The binder covers a mostly helical face of ParE, a plasmid stabilization system protein from Eubacteriales, where aromatic and aliphatic side chains lie among charged ones. It is a nanobody of 118 residues, numbered sequentially like the target rather than by an antibody scheme. All structures and binding outcomes here come from computation, not experiment.

Target sequence: MKYKIQHTLEAEEDLFQLAYYMIKEFQNSGAAEYFLNCYYQKAESLETFPFGYRGVSFEYRGYEIRLKPYDTYNIFFVVDTETQTVTILRVLKDRQDWAAILFEDDEYHFK

Starting binder: EVQLVESGGGLVQPGGSLRLSCAASDYTFSKSALGWYRQAPGKGREFVAAISRKGRQIYADSVKGRFTISRDNSKNTVYLQMNSLRAEDTAVYYCAASEVLPFLYNYWGQGTQVTVSS

Predicted complex (target, then binder):
Amino acid sequence: MKYKIQHTLEAEEDLFQLAYYMIKEFQNSGAAEYFLNCYYQKAESLETFPFGYRGVSFEYRGYEIRLKPYDTYNIFFVVDTETQTVTILRVLKDRQDWAAILFEDDEYHFK
Amino acid sequence: EVQLVESGGGLVQPGGSLRLSCAASDYTFSKSALGWYRQAPGKGREFVAAISRKGRQIYADSVKGRFTISRDNSKNTVYLQMNSLRAEDTAVYYCAASEVLPFLYNYWGQGTQVTVSS
Repeated sequence: MKYKIQHTLEAEEDLFQLAYYMIKEFQNSGAAEYFLNCYYQKAESLETFPFGYRGVSFEYRGYEIRLKPYDTYNIFFVVDTETQTVTILRVLKDRQDWAAILFEDDEYHFK
Repeated sequence: EVQLVESGGGLVQPGGSLRLSCAASDYTFSKSALGWYRQAPGKGREFVAAISRKGRQIYADSVKGRFTISRDNSKNTVYLQMNSLRAEDTAVYYCAASEVLPFLYNYWGQGTQVTVSS
């Protein structure tokens, strides 16, 4: 059983900003491409067993928000079993106050 | 399938301006992250600017303050306004788009030549 993976606009903006930091740190866009390819591989693993990752104390429209750690980042997502879709809500650095960010978020935008 | 066509290149004197356009075939434009890259003879392709779906703009240090990326989703077009052009800006400029994630560009235009010379 495979879930479809999608990203919210907010998650894409998070990834855009992270890629920018990679460009600035290493002064080459190849670093950003490498980082995002690695990210994509890790995010795709949610296709097969998204419920294997524990929830956090927040919900989005009745769906429990779950967390998948990746290196120094956390992938926050929800699962819709009716549509068999994993929606990645945010991708945040471990040191960010992600609880405050998730608490303030009340609307996500989709493609 | 997205098809990208660049235009607006040409010959310009140092200090001059050009505006590049990249028209997209529309299927996924509003859902795409967009970027501009350039390639000078004998060099690899170099990042110039990127714009997110929300309009956040990012520039290479070498062009910041001189170039402006923008997008017009109603026309399926991304633009690069290039001001204060220098000889080192001479290159073929490529438009790029991604349907999946920013900076993982799947679609590339054929390029437009920009030449900055006296």

At the start, the binder's CDR2 loop lies against target E13, F16 and Q17, while CDR3 extends from target F16 across to L36 and Y40. Every mutation is in the binder. Each trial is made on, and compared with, the best design so far, called the baseline.

## Trial 1: position 53

Q: What does R53T in CDR2 do?

A: R53->T is predicted to be beneficial and becomes the baseline. The arginine forms a salt bridge with target E12 and leans on L9, but it also sits against the target's positively charged K111. Threonine only grazes the surface. Relieving that repulsion may be worth more than the salt bridge.

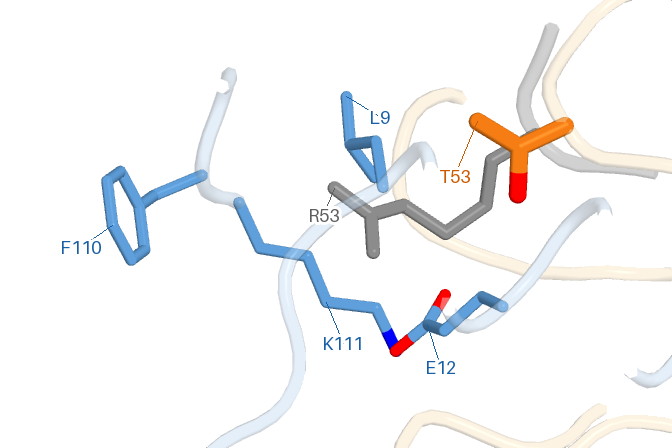
R53->T near target L9, E12 and K111, with the old side chain in gray, the new one in orange and target residues in blue. Each close-up shows one of several predicted models, with close polar atoms joined by dashes; some don't hold up in repeat predictions, and the text doesn't count them.

## Trial 2: three CDR3 positions

Q: How does E99->Y/V100->N/Y105->W fare?

A: The variant is predicted to bind more tightly, and all three mutations carry forward. Y99 keeps the backbone hydrogen bond to target K111, and N100 adds another in place of valine's contact with target Y40. W105 brushes target E33, which gains a hydrogen bond from binder Y37. The added polar contacts may help, but no mutation can be credited alone.

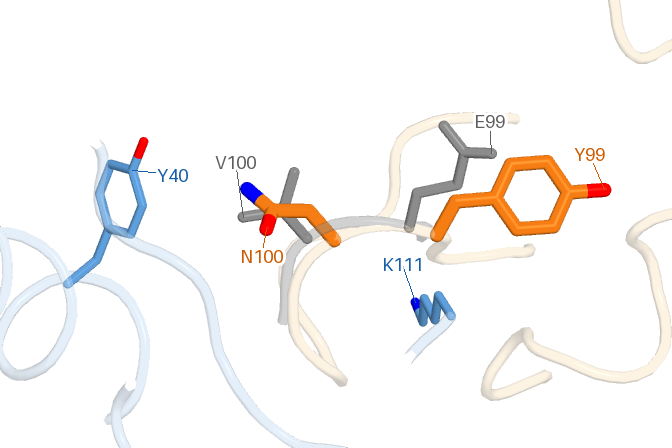
V100->N and E99->Y with target Y40 and K111.

## Trial 3: CDR1 and CDR2

Q: What follows from K31->D/S52->T/R56->S/Q57->T?

A: The calculation strongly disfavors it. D31 and T52 preserve their predecessors' contacts, and position 57 stays off the target. S56 hydrogen-bonds to target E13 but lacks arginine's salt bridge there and its reach to F16 and Q17, a plausible source of the loss.

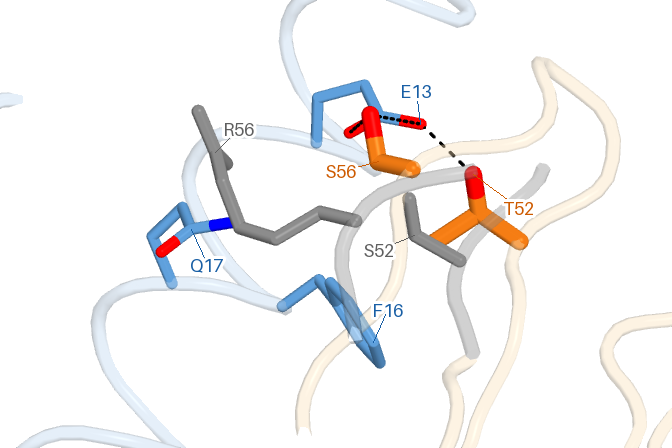
R56->S and S52->T beside target E13, F16 and Q17.

## Trial 4: position 104

Q: What is the effect of L104->F in CDR3?

A: It is predicted to be strongly deleterious. Leucine rests against target L36, N37 and Y40, whereas phenylalanine misses Y40. Hydrogen bonds from binder Y37 and N100 also disappear, suggesting that the larger, rigid ring shifts the surrounding interface.

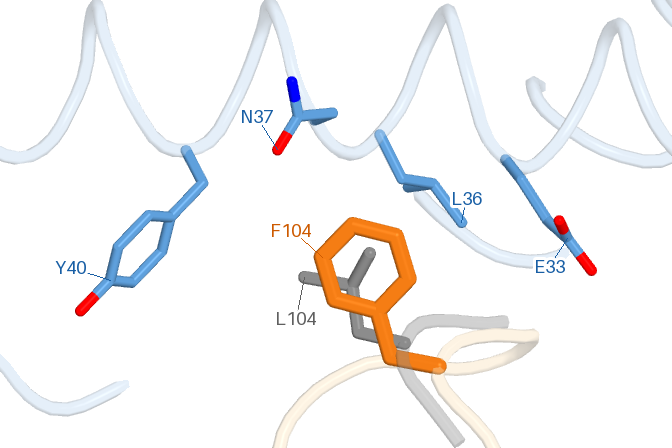
L104->F among target E33, L36, N37 and Y40.

## Trial 5: CDR2 and CDR3

Q: What happens with K54->R/P102->V/F103->D?

A: Predicted binding is far weaker, and the variant cannot be placed reliably on the target. In the baseline, P102 and F103 cover a hydrophobic patch including target L15, F16, A19 and I23. Burying aspartate there would be costly, though the other mutations may contribute.

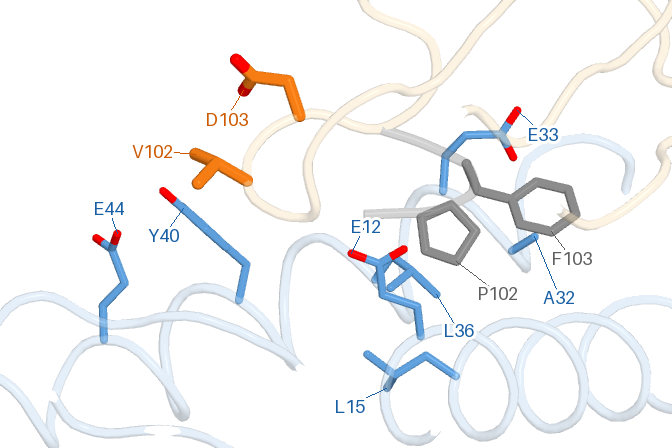
F103->D and P102->V, overlaid on the earlier design's pose, near target L15, A32, E33 and L36.

## Trial 6: all three loops

Q: How does K31->A/R56->M/L101->M/L104->V compare with the baseline?

A: It is heavily disfavored by the calculation. A31 loses the backbone hydrogen bond to target K111, and neutral M56 cannot pair with target E13. M101 gives up target L36 and Y39, while the shorter V104 makes no consistent contact. Both polar and hydrophobic losses probably count.

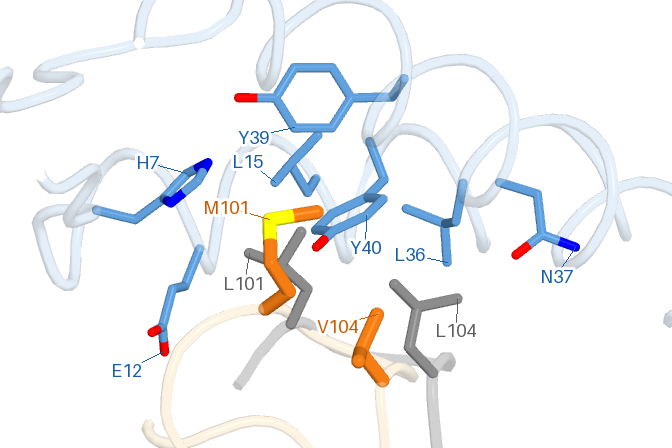
L101->M and L104->V with target H7, L36, N37, Y39 and Y40.

## Trial 7: CDR2 and position 105

Q: What comes of A50->V/I51->S/R56->Y/W105->K?

A: The set is predicted to be highly deleterious, with no dependable binding geometry. Valine adds bulk where A50 already meets target F16, and tyrosine removes the charge that pairs with target E13. Either could matter, but there are no trustworthy new contacts to check.

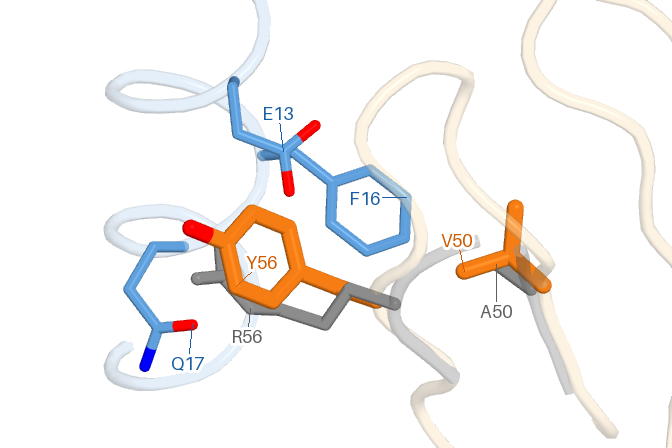
R56->Y and A50->V, superimposed on the earlier design's pose, beside target E13, F16 and Q17.

## Trial 8: position 54

Q: What does K54->S in CDR2 change?

A: It is predicted to be neutral, so the baseline keeps lysine. Serine gives up a salt bridge with target E10 but hydrogen-bonds to target E13 through both backbone and side chain. The exchange appears even, so a positive charge seems optional here.

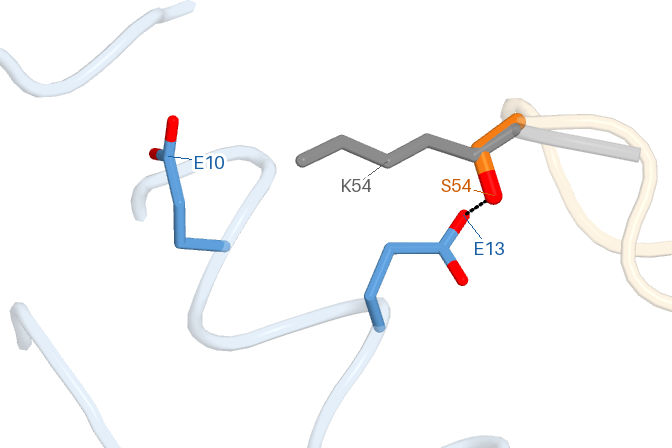
K54->S next to target E10 and E13.

## Trial 9: positions 52, 57 and 100

Q: Where does S52->N/Q57->T/N100->V lead?

A: This variant is predicted to bind more weakly. N52 retains serine's contacts with target E13 and F16, and T57 merely skims target Y20. Restoring V100 trades the backbone hydrogen bond to target K111 for contact with Y40, which may account for part of the decline.

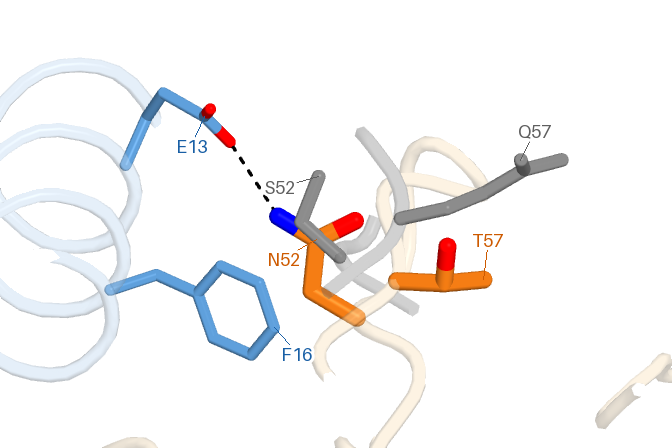
S52->N and Q57->T, with target E13 and F16.

## Trial 10: two pairs

Q: What is the result of S52->Y/T53->G/F103->I/W105->N?

A: The calculation strongly disfavors the combination and finds no reliable placement. Tyrosine may be too large for serine's place beside target E13 and F16, and isoleucine may underfill the patch around target A19 and I23. Their effects cannot be separated.

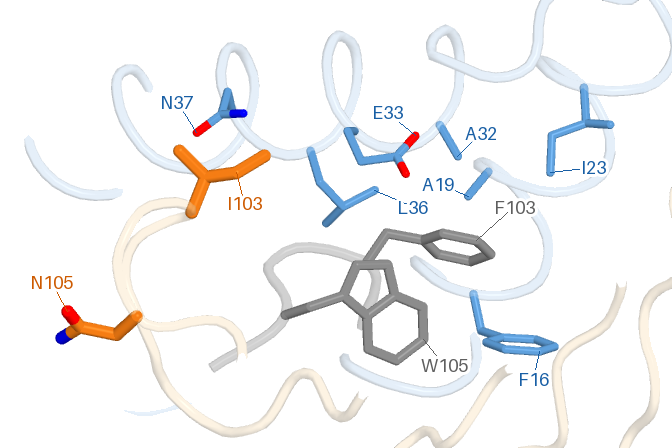
F103->I and W105->N, set on the earlier design's pose, with target F16, A19, I23 and E33.

## Trial 11: position 100

Q: How does N100->R in CDR3 fare?

A: Predicted binding is essentially unchanged, and N100 stays. Arginine keeps the hydrogen bond to target K111, which uses the binder's backbone and so need not depend on one particular side chain. Binder L101 and P102 lose contact with target Y40 and L15, respectively, at little apparent cost.

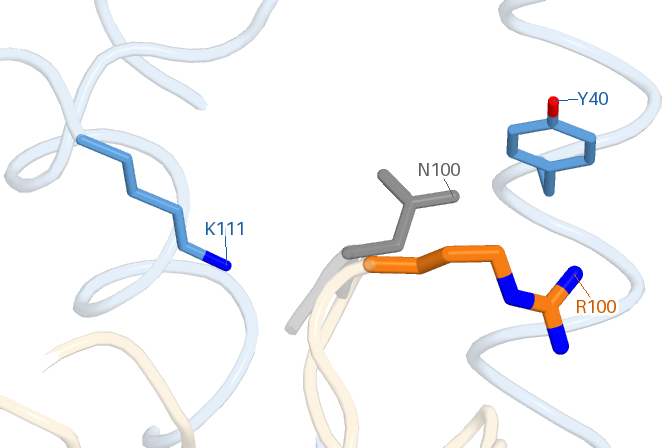
N100->R near target Y40 and K111.

## Trial 12: positions 56, 103 and 104

Q: What does R56->D/F103->M/L104->V do?

A: The variant is predicted to bind much more weakly. D56 places a negative charge near target E13, turning attraction into likely repulsion. M103 touches target F16 and L36 but leaves A19 and I23, and V104 reaches only L36. Charge mismatch and thinner hydrophobic cover probably add together.

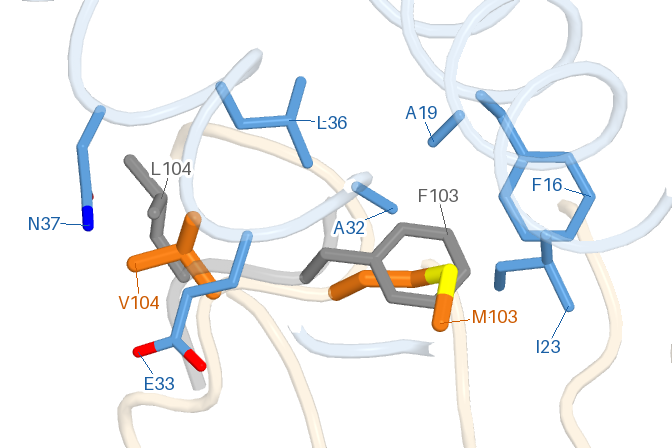
F103->M and L104->V facing target F16, A19, I23 and L36.

## Trial 13: along CDR3

Q: What follows from S98->Y/L101->F/P102->Y/L104->N?

A: These mutations are predicted to be severely deleterious, leaving the bound arrangement uncertain. Aromatic rings replace smaller side chains, including those against target L15 and Y40, and polar asparagine replaces the leucine beside target L36. Crowding or an altered loop shape is a reasonable guess.

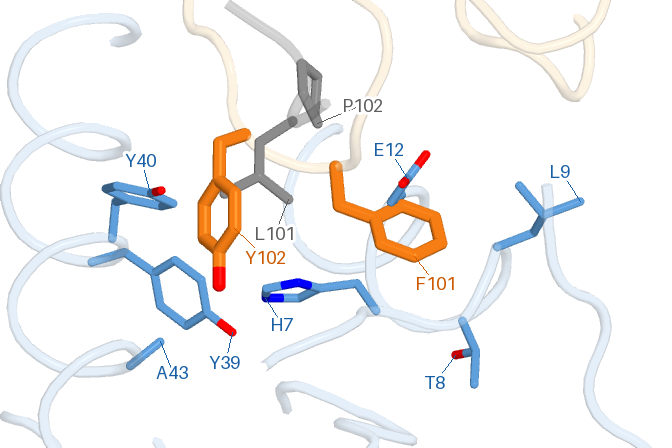
L101->F and P102->Y, overlaid on the earlier design's pose, near target H7, L9, Y39 and Y40.

## Trial 14: positions 50, 99 and 103

Q: How does A50->L/Y99->Q/F103->T compare?

A: It is strongly disfavored, and the calculation settles on no credible complex. Leucine may crowd target F16, while small, polar threonine would cover little of the patch that F103 occupies. The part played by Q99 is unclear.

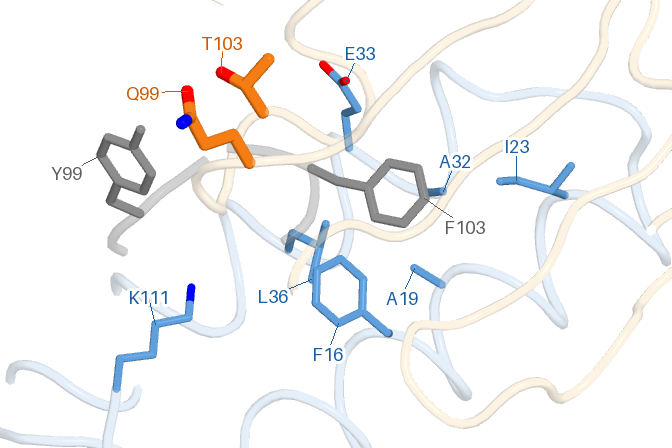
F103->T and Y99->Q with target F16, A19, I23 and K111.

## Trial 15: across the loops

Q: What happens with A33->T/K54->L/I58->V/F103->W?

A: The combination is predicted to be beneficial and becomes the baseline. W103 adds contacts with target Y20 and L36 and hydrogen-bonds to the backbone of target F16, something phenylalanine's ring cannot do. T33 newly touches F16, V58 keeps isoleucine's contacts, and L54 stays against target E13 without the salt bridge to E10. Fuller coverage around F16 is a likely explanation, though no mutation is tested alone.

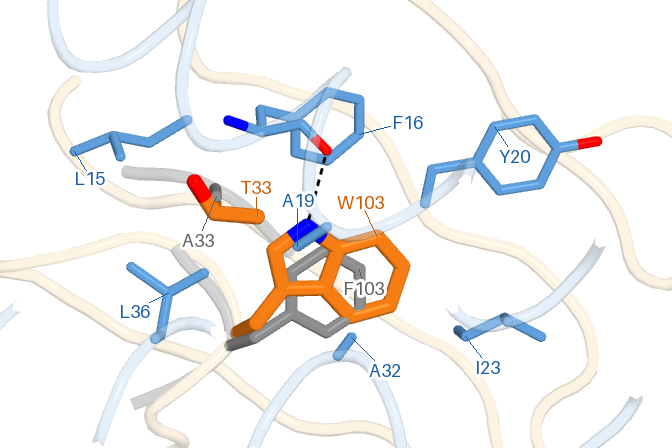
F103->W and A33->T around target F16, A19, Y20, I23 and L36.

## Trial 16: position 102

Q: What is the effect of P102->E in CDR3?

A: Binding is predicted to be far weaker. Proline nestles against target E12, L15 and F16. Glutamate leaves that site for target Y40 and lies near the like-charged E44. Lost hydrophobic contact, repulsion and a less constrained backbone could all contribute.

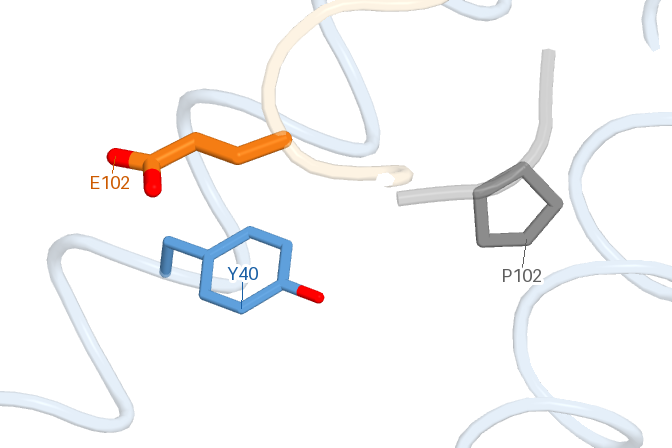
P102->E beside target Y40, with the old binder superimposed on the new pose.

## Trial 17: positions 33, 56, 101 and 104

Q: What comes of T33->I/R56->K/L101->H/L104->I?

A: The calculation disfavors this set. I33 and I104 keep the previous contacts. K56, although still positive, loses the salt bridge with target E13, and H101 keeps target Y40 but loses H7 and L36. These last two mutations are the likelier causes.

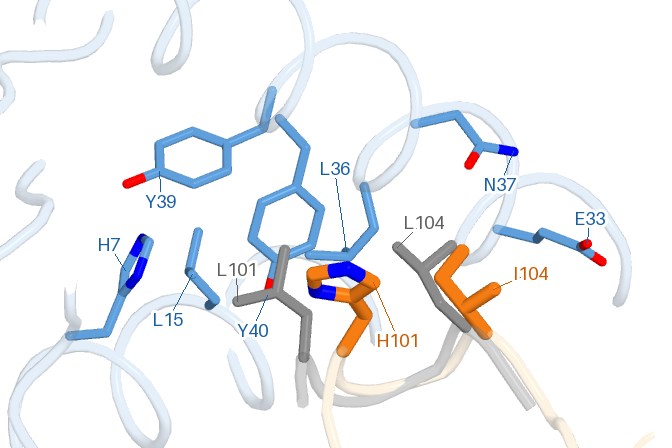
L104->I and L101->H with target H7, E33, L36 and Y40.

## Trial 18: position 104 again

Q: How does L104->F fare alongside W103?

A: It is again predicted to be strongly deleterious. Phenylalanine gains target N37 and Y40 and loses E33, while binder Y99, L101 and W105 each lose a contact. As in trial 4, the ring seems to disturb its neighbors.

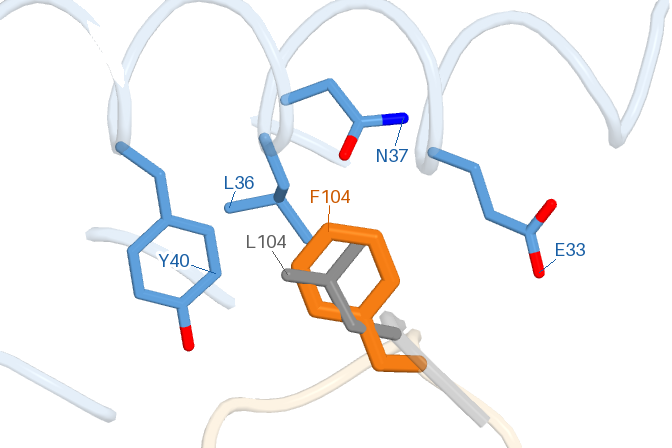
L104->F against target E33, L36, N37 and Y40.

## What the target wants

The best design is the one from trial 15, which also carries the mutations of trials 1 and 2. It is predicted to bind much more tightly than the starting nanobody, with a confidently modelled interface.

Final binder: EVQLVESGGGLVQPGGSLRLSCAASDYTFSKSTLGWYRQAPGKGREFVAAISTLGRQVYADSVKGRFTISRDNSKNTVYLQMNSLRAEDTAVYYCAASYNLPWLWNYWGQGTQVTVSS

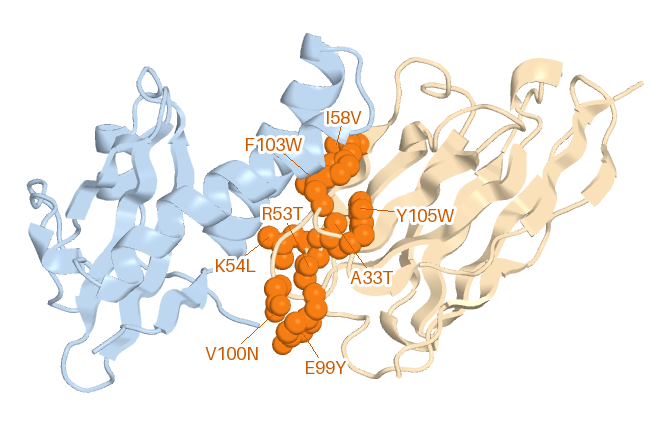
The whole final complex, with the target in pale blue, the binder in pale orange and side chains that differ from the start as orange spheres.

The predictions favor close hydrophobic cover of target F16 and its neighbors L15, A19, Y20, I23 and L36. Binder position 103 suits a large aromatic, tryptophan in the best design, flanked by L101, P102 and L104. Small residues at binder positions 33, 50 and 52 meet F16, while V58 and framework F47 cover target Y20.

Around this core, the favored design pairs binder R56 with target E13 and binder D61 with target K24, and binder positions 31, 99 and 100 make backbone hydrogen bonds to target K111. Threonine is preferred to arginine at binder position 53, while 54 and 100 allow some variety.

The clearest binder changes to avoid, each disfavored on its own, are glutamate at 102 and phenylalanine at 104. Replacing R56 or L101, enlarging A50 or putting a nonaromatic residue at 103 also looks unfavorable in the predictions, though only in combination with other mutations.